Fv variants against arginine--tRNA ligase from an Anaerolineales bacterium

The binder covers a largely helical, highly charged surface of the arginine--tRNA ligase of an Anaerolineales bacterium. One helix presents arginine and lysine side chains followed by two glutamates, and nearby loops and helix ends add more charges and several alanines. All structures and binding effects here are computed predictions, not experimental findings.

The target sequence, which may be one domain of the enzyme: MQYGHARIASIFRKAQEEGAALEGGDVSLLTHPSEITLVREMLRLREIVAHAAENLAPHYLTYYAQDLATAFHAFYRDCRVVSEDAALTAARLKLVKAAQITLANTLRLMGMSAPERM

The starting antibody Fv: VH: QVHLVQSGSELKKPGASVKVSCKASGYGSTLGFAKWVRQAPGQGLEWMGWIDADAAQQAYAQGFTGRFVFSLDTSVDTAFLEISSLKTEDTGIYYCATLNGKAKSGKPNNSGPRDVWGRGTLVTVSS VL: QSVLTQPPSASGTPGQSVNISCSGSSSIIKDNLVYWYQQLPGTAPKLLIYRNKKRPSGVPDRFSGSKSDTSASLAISGLRSEDEADYYCATTDRNTDIELFGGGTKLTVL

Structure prediction before any mutation:
Amino acid sequence: MQYGHARIASIFRKAQEEGAALEGGDVSLLTHPSEITLVREMLRLREIVAHAAENLAPHYLTYYAQDLATAFHAFYRDCRVVSEDAALTAARLKLVKAAQITLANTLRLMGMSAPERM
Amino acid sequence: QVHLVQSGSELKKPGASVKVSCKASGYGSTLGFAKWVRQAPGQGLEWMGWIDADAAQQAYAQGFTGRFVFSLDTSVDTAFLEISSLKTEDTGIYYCATLNGKAKSGKPNNSGPRDVWGRGTLVTVSS
Amino acid sequence: QSVLTQPPSASGTPGQSVNISCSGSSSIIKDNLVYWYQQLPGTAPKLLIYRNKKRPSGVPDRFSGSKSDTSASLAISGLRSEDEADYYCATTDRNTDIELFGGGTKLTVL
Repeated sequence: MQYGHARIASIFRKAQEEGAALEGGDVSLLTHPSEITLVREMLRLREIVAHAAENLAPHYLTYYAQDLATAFHAFYRDCRVVSEDAALTAARLKLVKAAQITLANTLRLMGMSAPERM
Repeated sequence: QVHLVQSGSELKKPGASVKVSCKASGYGSTLGFAKWVRQAPGQGLEWMGWIDADAAQQAYAQGFTGRFVFSLDTSVDTAFLEISSLKTEDTGIYYCATLNGKAKSGKPNNSGPRDVWGRGTLVTVSS
Repeated sequence: QSVLTQPPSASGTPGQSVNISCSGSSSIIKDNLVYWYQQLPGTAPKLLIYRNKKRPSGVPDRFSGSKSDTSASLAISGLRSEDEADYYCATTDRNTDIELFGGGTKLTVL
């Protein structure tokens, strides 16, 4: 969880340092197994939310967040996000943005299941 | 254009503390991230670490994990380096650096310098 | 531990070309982007090369960068007396977020 958030911030900081495009990526370039696994984990969020609500089991969101972070870690280990390849960099930055949004949504939903003020 | 204004030189005795500031200024400038670099007299550049206020994260290189503290106040766009229990070997020039602008949405940003450096703050620790 | 190694000095005469090398393991050079900085006497470092071989706006094209699996090189053609400075290579280890400078190379223009 914490690793994924800090890593994503570092990736966007690196992209800014390199002058890399943050939009316009072609996701059809994402063919690596670790990329595909990460996409599959992101698509599970809707089902996980429904399952957690159905069973009154908010801890399923915690397990999902860990699974998502694990998939992101494997992707980052195996794939360079910012590289000399501009087209692949833009595609991978789009994937990282989608992962950031998905993680943020998961954390927001976890916060809605417990009283807190941030 | 963003530019970084660092606080003036400091002369300290061993055991004292110092707080160096690094303020972003210029049209449209904000400061959310800073890197710190030390250069001892006649020596090369040393990575000290970074602070990212947006991510609420910071990191210190080995050798800088004890007496050195980064902070960043986004309300005044100023990064700070505080060094406690000063030693004579802390003598050197301390630079801050940050990113120069942000990429526009939907466009590659290949124009201008990629980062901006302060002019440095000389800290002299002498008994 | 991976270390970026530069020769401590280099020299040339006006109009010549010089290369400054930067050596390291493939995990620090091949796997990362390499940067080059110029530090004129009494001034802050200035970025010369980023993303292995790109020049920021305002850096003349007589400065160029290249890279192999374990080495990077800064080439300076058409040497001028104002090129007399310290030159540093740098990388960031993408796995640990450790940033690293090379030891620096003092370039003398004779």

Binder residues are marked HC (heavy chain) or LC (light chain), and unmarked residues belong to the target. Numbering is sequential along each chain rather than by an antibody scheme. Each variant is built on and compared with the incumbent, the best design so far, which is initially the starting Fv.

Following HC F33E and LC R94M, the complex is predicted to be far less stable. In the incumbent, HC Phe33 in CDR-H1 lies against Arg13, while LC Arg94 in CDR-L3 hydrogen-bonds to Tyr76 and Arg77 and rests on Arg80 despite their like charges. The variant has no reliable pose. Glutamate gives up the ring and methionine cannot replace arginine's side-chain hydrogen bonds, so either could be responsible.

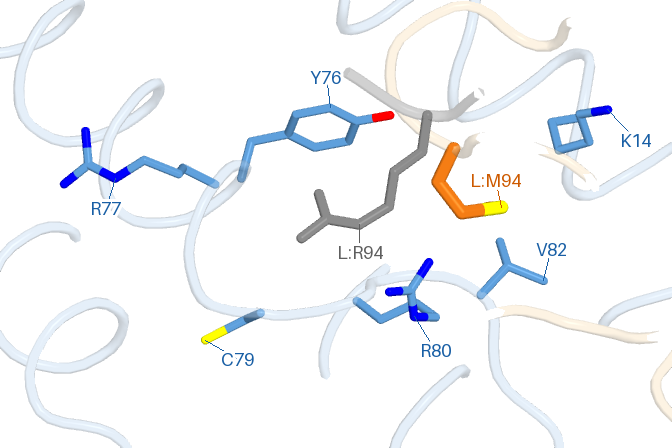
LC R94M near Lys14, Tyr76, Arg77 and Arg80, with the old side chain gray, the new one orange and target residues blue. Here and below, any dashes link polar atoms that lie close in one sampled model; some don't hold up in repeat predictions, and the text doesn't count them.

With HC P108H and LC R94K, the modelled interface is likely far worse than the incumbent's. HC Pro108 in CDR-H3 sits against Ala21 and presumably stiffens its own loop. Lysine at LC 94 preserves the charge but lacks arginine's flat, multi-donor tip. No dependable placement emerges to tell these effects apart.

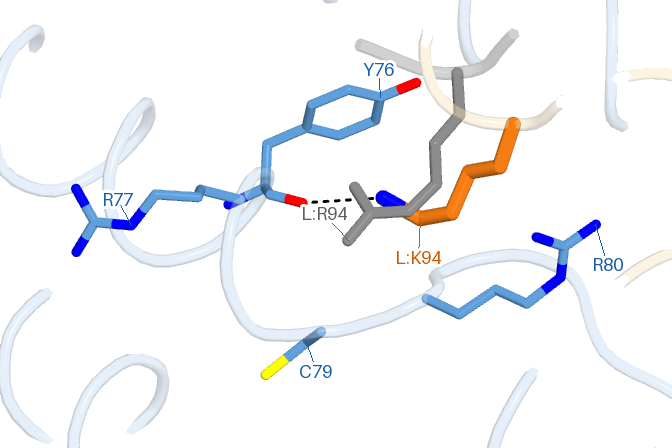
LC R94K beside Tyr76, Arg77, Cys79 and Arg80.

In terms of predicted binding, HC L99Y with LC Y35F and Y50L is a large step backward. HC Leu99 in CDR-H3 nestles against Gln16 and Glu17. LC Tyr35 in CDR-L1 hydrogen-bonds to Lys14 and Glu18, and framework LC Tyr50 also leans on Glu18. The new pose is uncertain, but crowding at HC 99 and the loss of the LC Tyr35 hydroxyl are plausible costs.

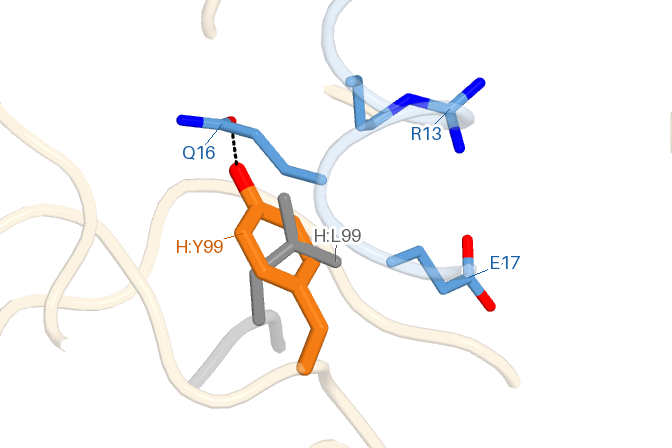
HC L99Y with Arg13, Gln16 and Glu17.

Under LC Y35F and R51K, the expected affinity falls sharply. Both original residues engage Glu18, and LC Arg51 in CDR-L2 also reaches the backbone of Ser83. Phenylalanine has no hydroxyl and lysine can bridge fewer partners, which may unravel this polar network. The variant cannot be placed with confidence.

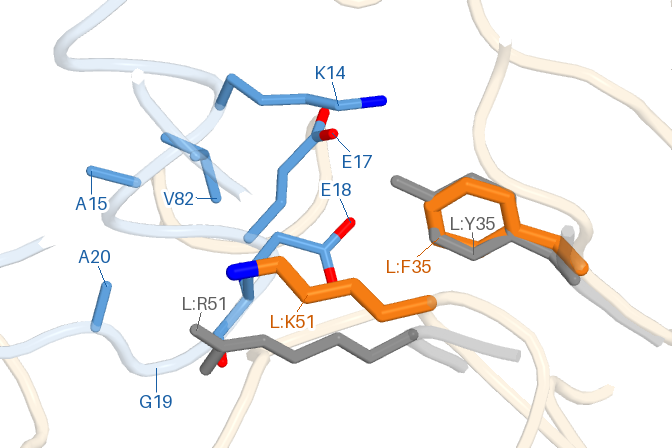
LC R51K and Y35F, laid onto the earlier pose, near Lys14, Glu17, Glu18 and Val82.

Following HC N109T and LC R94D, the computed complex is less stable. HC Asn109 in CDR-H3 only grazes Gly19. Aspartate at LC 94 might complement Arg80, but it is short and cannot donate to the backbone of Tyr76 and Arg77 as arginine does. With no firm pose, there is no sign that the charge reversal helps.

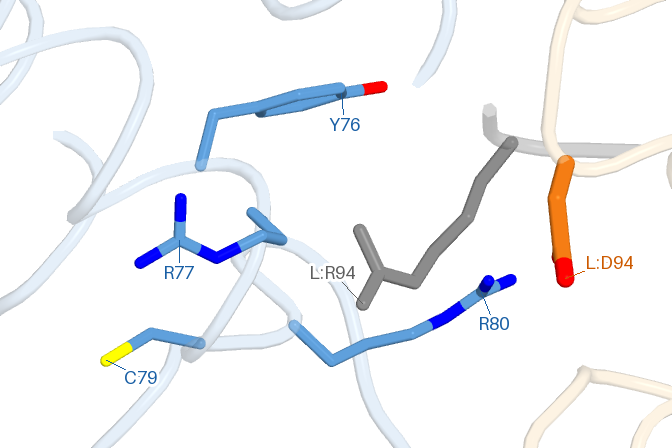
LC R94D next to Tyr76, Arg77, Cys79 and Arg80.

The interface with HC D52E and LC Y35Q is predicted to be much worse than the incumbent's. HC Asp52 in CDR-H2 forms a salt bridge with Arg13, and glutamate's extra carbon could misplace that charge. Glutamine at LC 35 stays polar but lacks the ring that meets Glu18. Both are inferences, since the pose is unresolved.

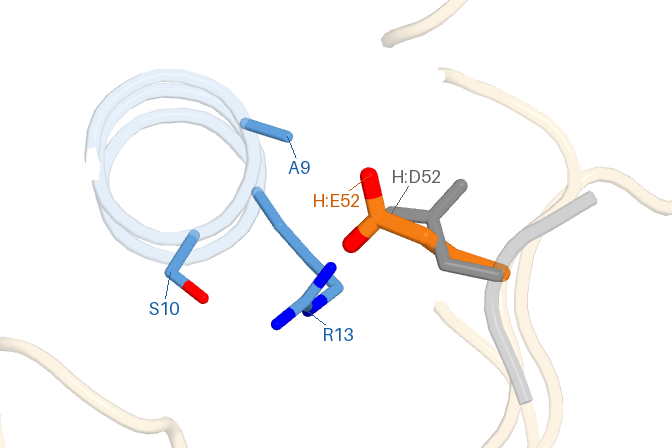
HC D52E, laid onto the earlier pose, with Ala9, Ser10 and Arg13.

For predicted binding, HC D52S with LC Y35F and N52S is a step backward. Serine at HC 52 cannot form the salt bridge to Arg13, and at LC 52 in CDR-L2 it may be too short to keep asparagine's hydrogen bond to Glu84. The LC Tyr35 hydroxyl goes too, and no trustworthy pose results.

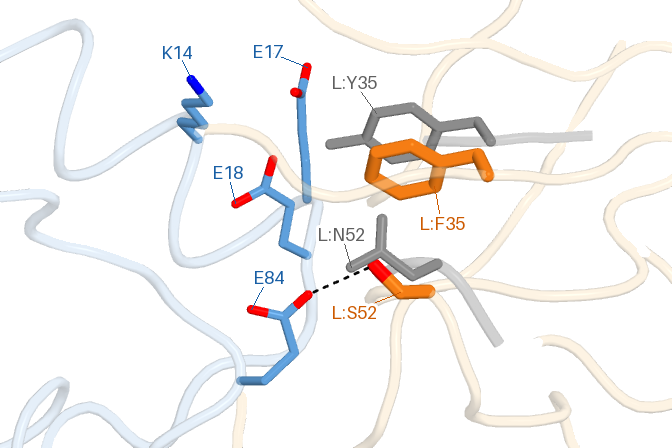
LC Y35F and N52S with Lys14, Glu17, Glu18 and Glu84.

Under HC F33D, G106R and N110G, modelled affinity drops steeply. In CDR-H3, HC Gly106 has no consistent contact and HC Asn110 just brushes Gly19, though moving a glycine could reshape the loop. Aspartate at HC 33 removes the ring from Arg13 and puts an acid near Glu17, as glutamate does. The variant's placement is unreliable.

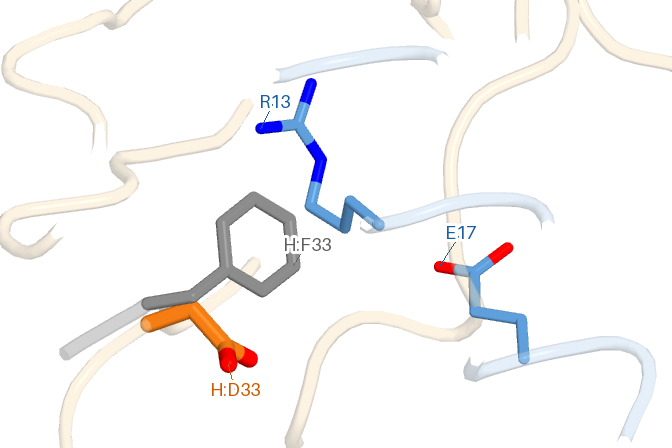
HC F33D, laid onto the earlier pose, beside Arg13 and Glu17.

Following HC F33Y and LC T92W, the complex is predicted to be more stable, and this variant becomes the incumbent. HC Tyr33 keeps a ring against Arg13. In CDR-L3, LC Thr92 hardly reaches Lys14, whereas tryptophan covers both Ser10 and Lys14. HC Trp50 trades Arg13 for Ala6, Ala9 and Ser10, and HC Gly101 loses a backbone hydrogen bond to Gln16. Broader coverage of the helix may explain the gain, though neither mutation is isolated.

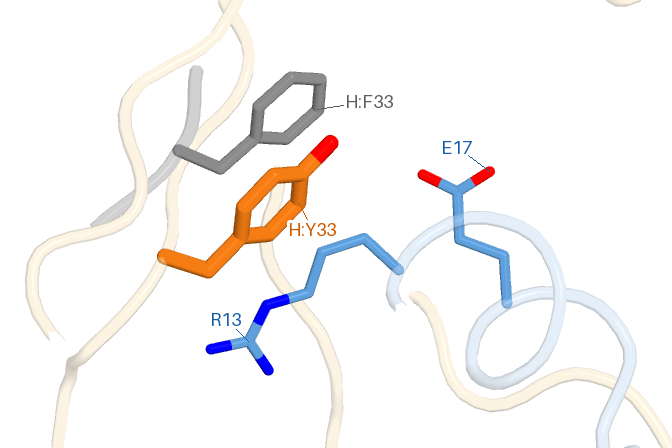
HC F33Y with Arg13 and Glu17.

With HC K104S, G112E and D115L, all in CDR-H3, the computed interface is likely better than the incumbent's, and all three are carried forward. HC 104 has no stable contact before or after, and HC 112 still only skims Glu18 and Gly19. HC Leu115 lies against Glu17, where aspartate made no lasting contact, while LC Asp31 stops leaning on Arg80. Replacing an acid with a nonpolar side chain beside a glutamate makes chemical sense, but the credit belongs to the set.

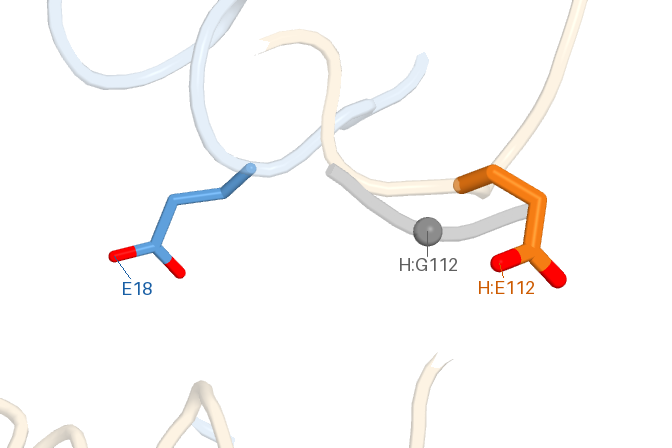
HC G112E near Glu18.

In terms of expected binding, LC W92T with N95D is a loss. The restored threonine hydrogen-bonds to Lys14 in place of tryptophan's packing, and LC 95 keeps its backbone bond to Arg7. HC Arg114 and HC Leu115 lose contacts with Glu17, LC Arg51 loses its salt bridge to Glu18, and LC Glu99 comes close to the like-charged Glu17. LC Tyr50 gains contact with Glu18, but the grip on the two glutamates appears looser overall.

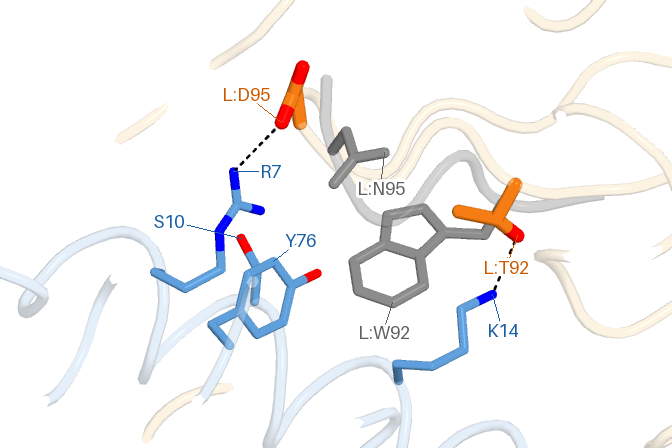
LC W92T and N95D with Arg7, Ser10, Lys14 and Tyr76.

Under HC L99G and LC D31I, predicted affinity moves far downward. Glycine removes the side chain that fits against Gln16 and Glu17, probably leaving a gap. LC Asp31 in CDR-L1 bonds to Arg80 through its backbone, which isoleucine could in principle do too. No convincing pose is available to check either idea.

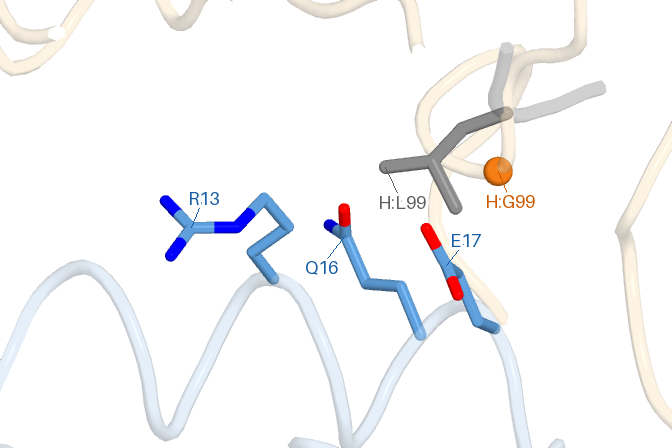
HC L99G beside Arg13, Gln16 and Glu17.

Following HC Y33T, HC P113A and LC K53N, the modelled complex is much less stable. In the incumbent, HC Tyr33 rests on Arg13 and hydrogen-bonds to Glu17, HC Pro113 in CDR-H3 lightly touches Glu17 through Gly19, and LC Lys53 in CDR-L2 pairs with Glu84. None of the replacements holds a contact. The salt bridges from HC Asp52 to Arg13 and from LC Arg51 to Glu18 also disappear, suggesting that the damage spreads beyond the mutated sites.

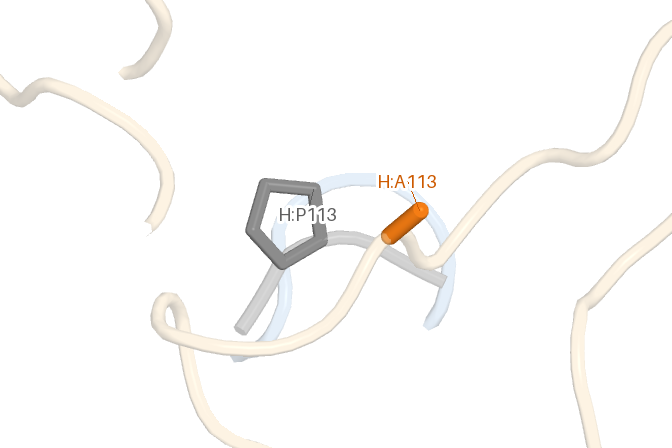
HC P113A, with the old binder laid onto the new pose and no target residue close enough to draw.

The predicted interface with HC S105R and LC K53R is about equal to that of the incumbent, which stays. HC 105 in CDR-H3 goes from a faint contact with Leu22 to none that persists. LC Arg53 preserves lysine's salt bridge to Glu84, so either base seems to serve. LC Asp97 gains a salt bridge to Arg13 without an evident net benefit.

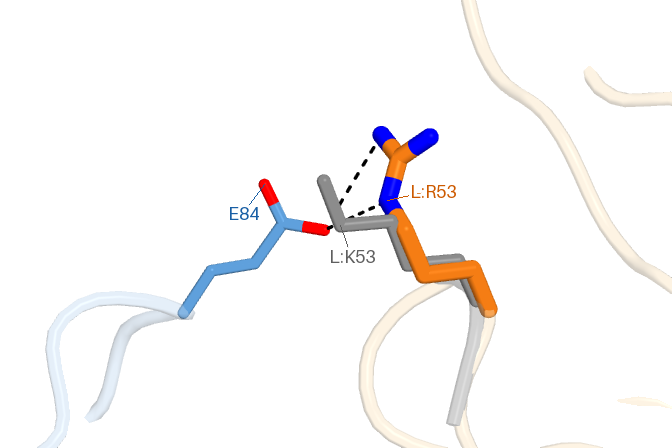
LC K53R with Glu84.

For computed binding, HC R114L with LC R94Y is a major step backward. HC 114 in CDR-H3 retains its packing on Gln16 and its backbone pairing with Glu17. Like the incumbent's arginine, LC Tyr94 sits against Tyr76 and Arg80 and bonds to the backbone of Tyr76 and Cys79. It adds a bond to Val81 but lacks the ones from its own backbone to Arg7 and Tyr76. These modest differences do not explain so large a loss.

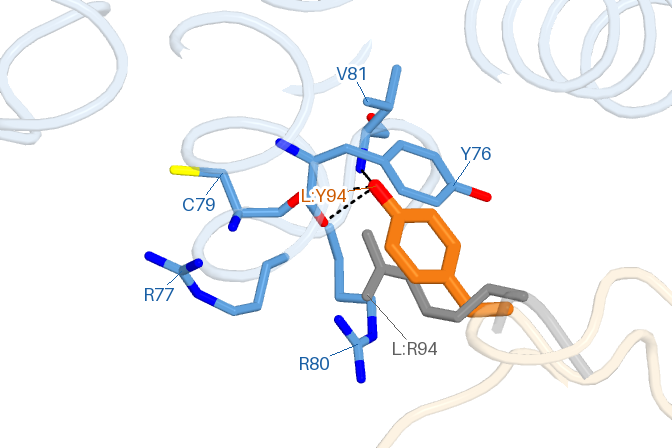
LC R94Y among Tyr76, Arg77, Cys79, Arg80 and Val81.

Under HC S111W and LC R94H, predicted affinity moves upward, and the variant becomes the incumbent. HC Ser111 in CDR-H3 scarcely meets Glu18 and Gly19, whereas tryptophan spreads over Gly19, Ala20, Thr89 and Ala90, small residues that leave room for a broad ring. LC His94 gives up several of arginine's hydrogen bonds but keeps the packing and its own backbone bond to Tyr76. Probably neutral, it also hydrogen-bonds to Arg80. HC Pro108, LC Tyr50 and LC Asp97 gain contacts with Ala86, Glu18 and Tyr76, respectively, while LC Asp31 loses its bond to Arg80. Either mutation, or both, could drive the gain.

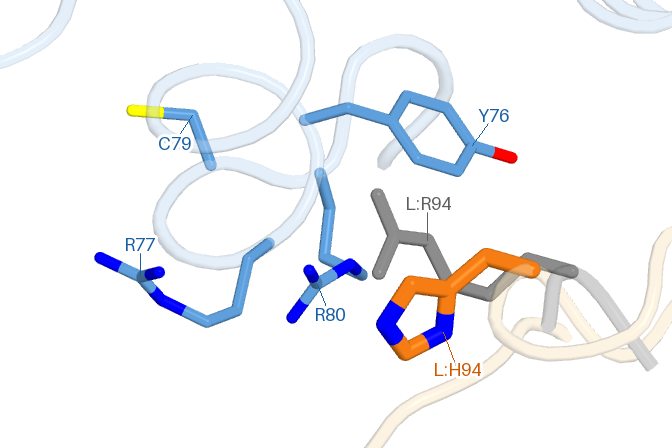
LC R94H with Tyr76, Arg77, Cys79 and Arg80.

This variant is the best overall, with a confidently modelled interface and far better predicted binding than the start. It carries HC F33Y, K104S, S111W, G112E and D115L, plus LC T92W and R94H.

Final sequence: VH: QVHLVQSGSELKKPGASVKVSCKASGYGSTLGYAKWVRQAPGQGLEWMGWIDADAAQQAYAQGFTGRFVFSLDTSVDTAFLEISSLKTEDTGIYYCATLNGKASSGKPNNWEPRLVWGRGTLVTVSS VL: QSVLTQPPSASGTPGQSVNISCSGSSSIIKDNLVYWYQQLPGTAPKLLIYRNKKRPSGVPDRFSGSKSDTSASLAISGLRSEDEADYYCATWDHNTDIELFGGGTKLTVL

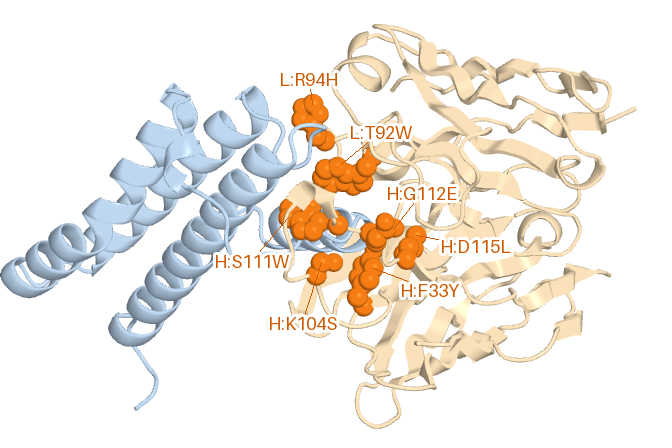
The final complex, with the target pale blue, the binder pale orange and side chains that differ from the start as orange spheres.

The predictions favor a binder that covers the charged helix with rings and nonpolar side chains while pairing its charges. Arg13 takes an aromatic at HC 33 and salt bridges from HC Asp52 and HC Asp54. Glu17 takes HC Lys35, the HC Tyr33 hydroxyl and leucines at HC 99 and 115. Glu18 takes LC Tyr35, LC Tyr50 and LC Arg51. Tryptophans suit HC 50 over Ala6 and Ala9, LC 92 over Ser10 and Lys14, and HC 111 over Gly19, Ala20, Thr89 and Ala90. At the edges, LC Asp97 pairs with Arg7, LC Asn52 bonds to Glu84, and histidine at LC 94 fits against Tyr76 and Arg80.

Because every variant combines mutations, the warnings for single positions are tentative. The predictions disfavor acidic or small side chains at HC 33, tyrosine or glycine at HC 99, and replacing HC Asp52 or LC Tyr35. Methionine, lysine, aspartate and tyrosine at LC 94 also appear only in losing variants. Even substitutions that keep the charge call for caution around Arg13 and Glu18.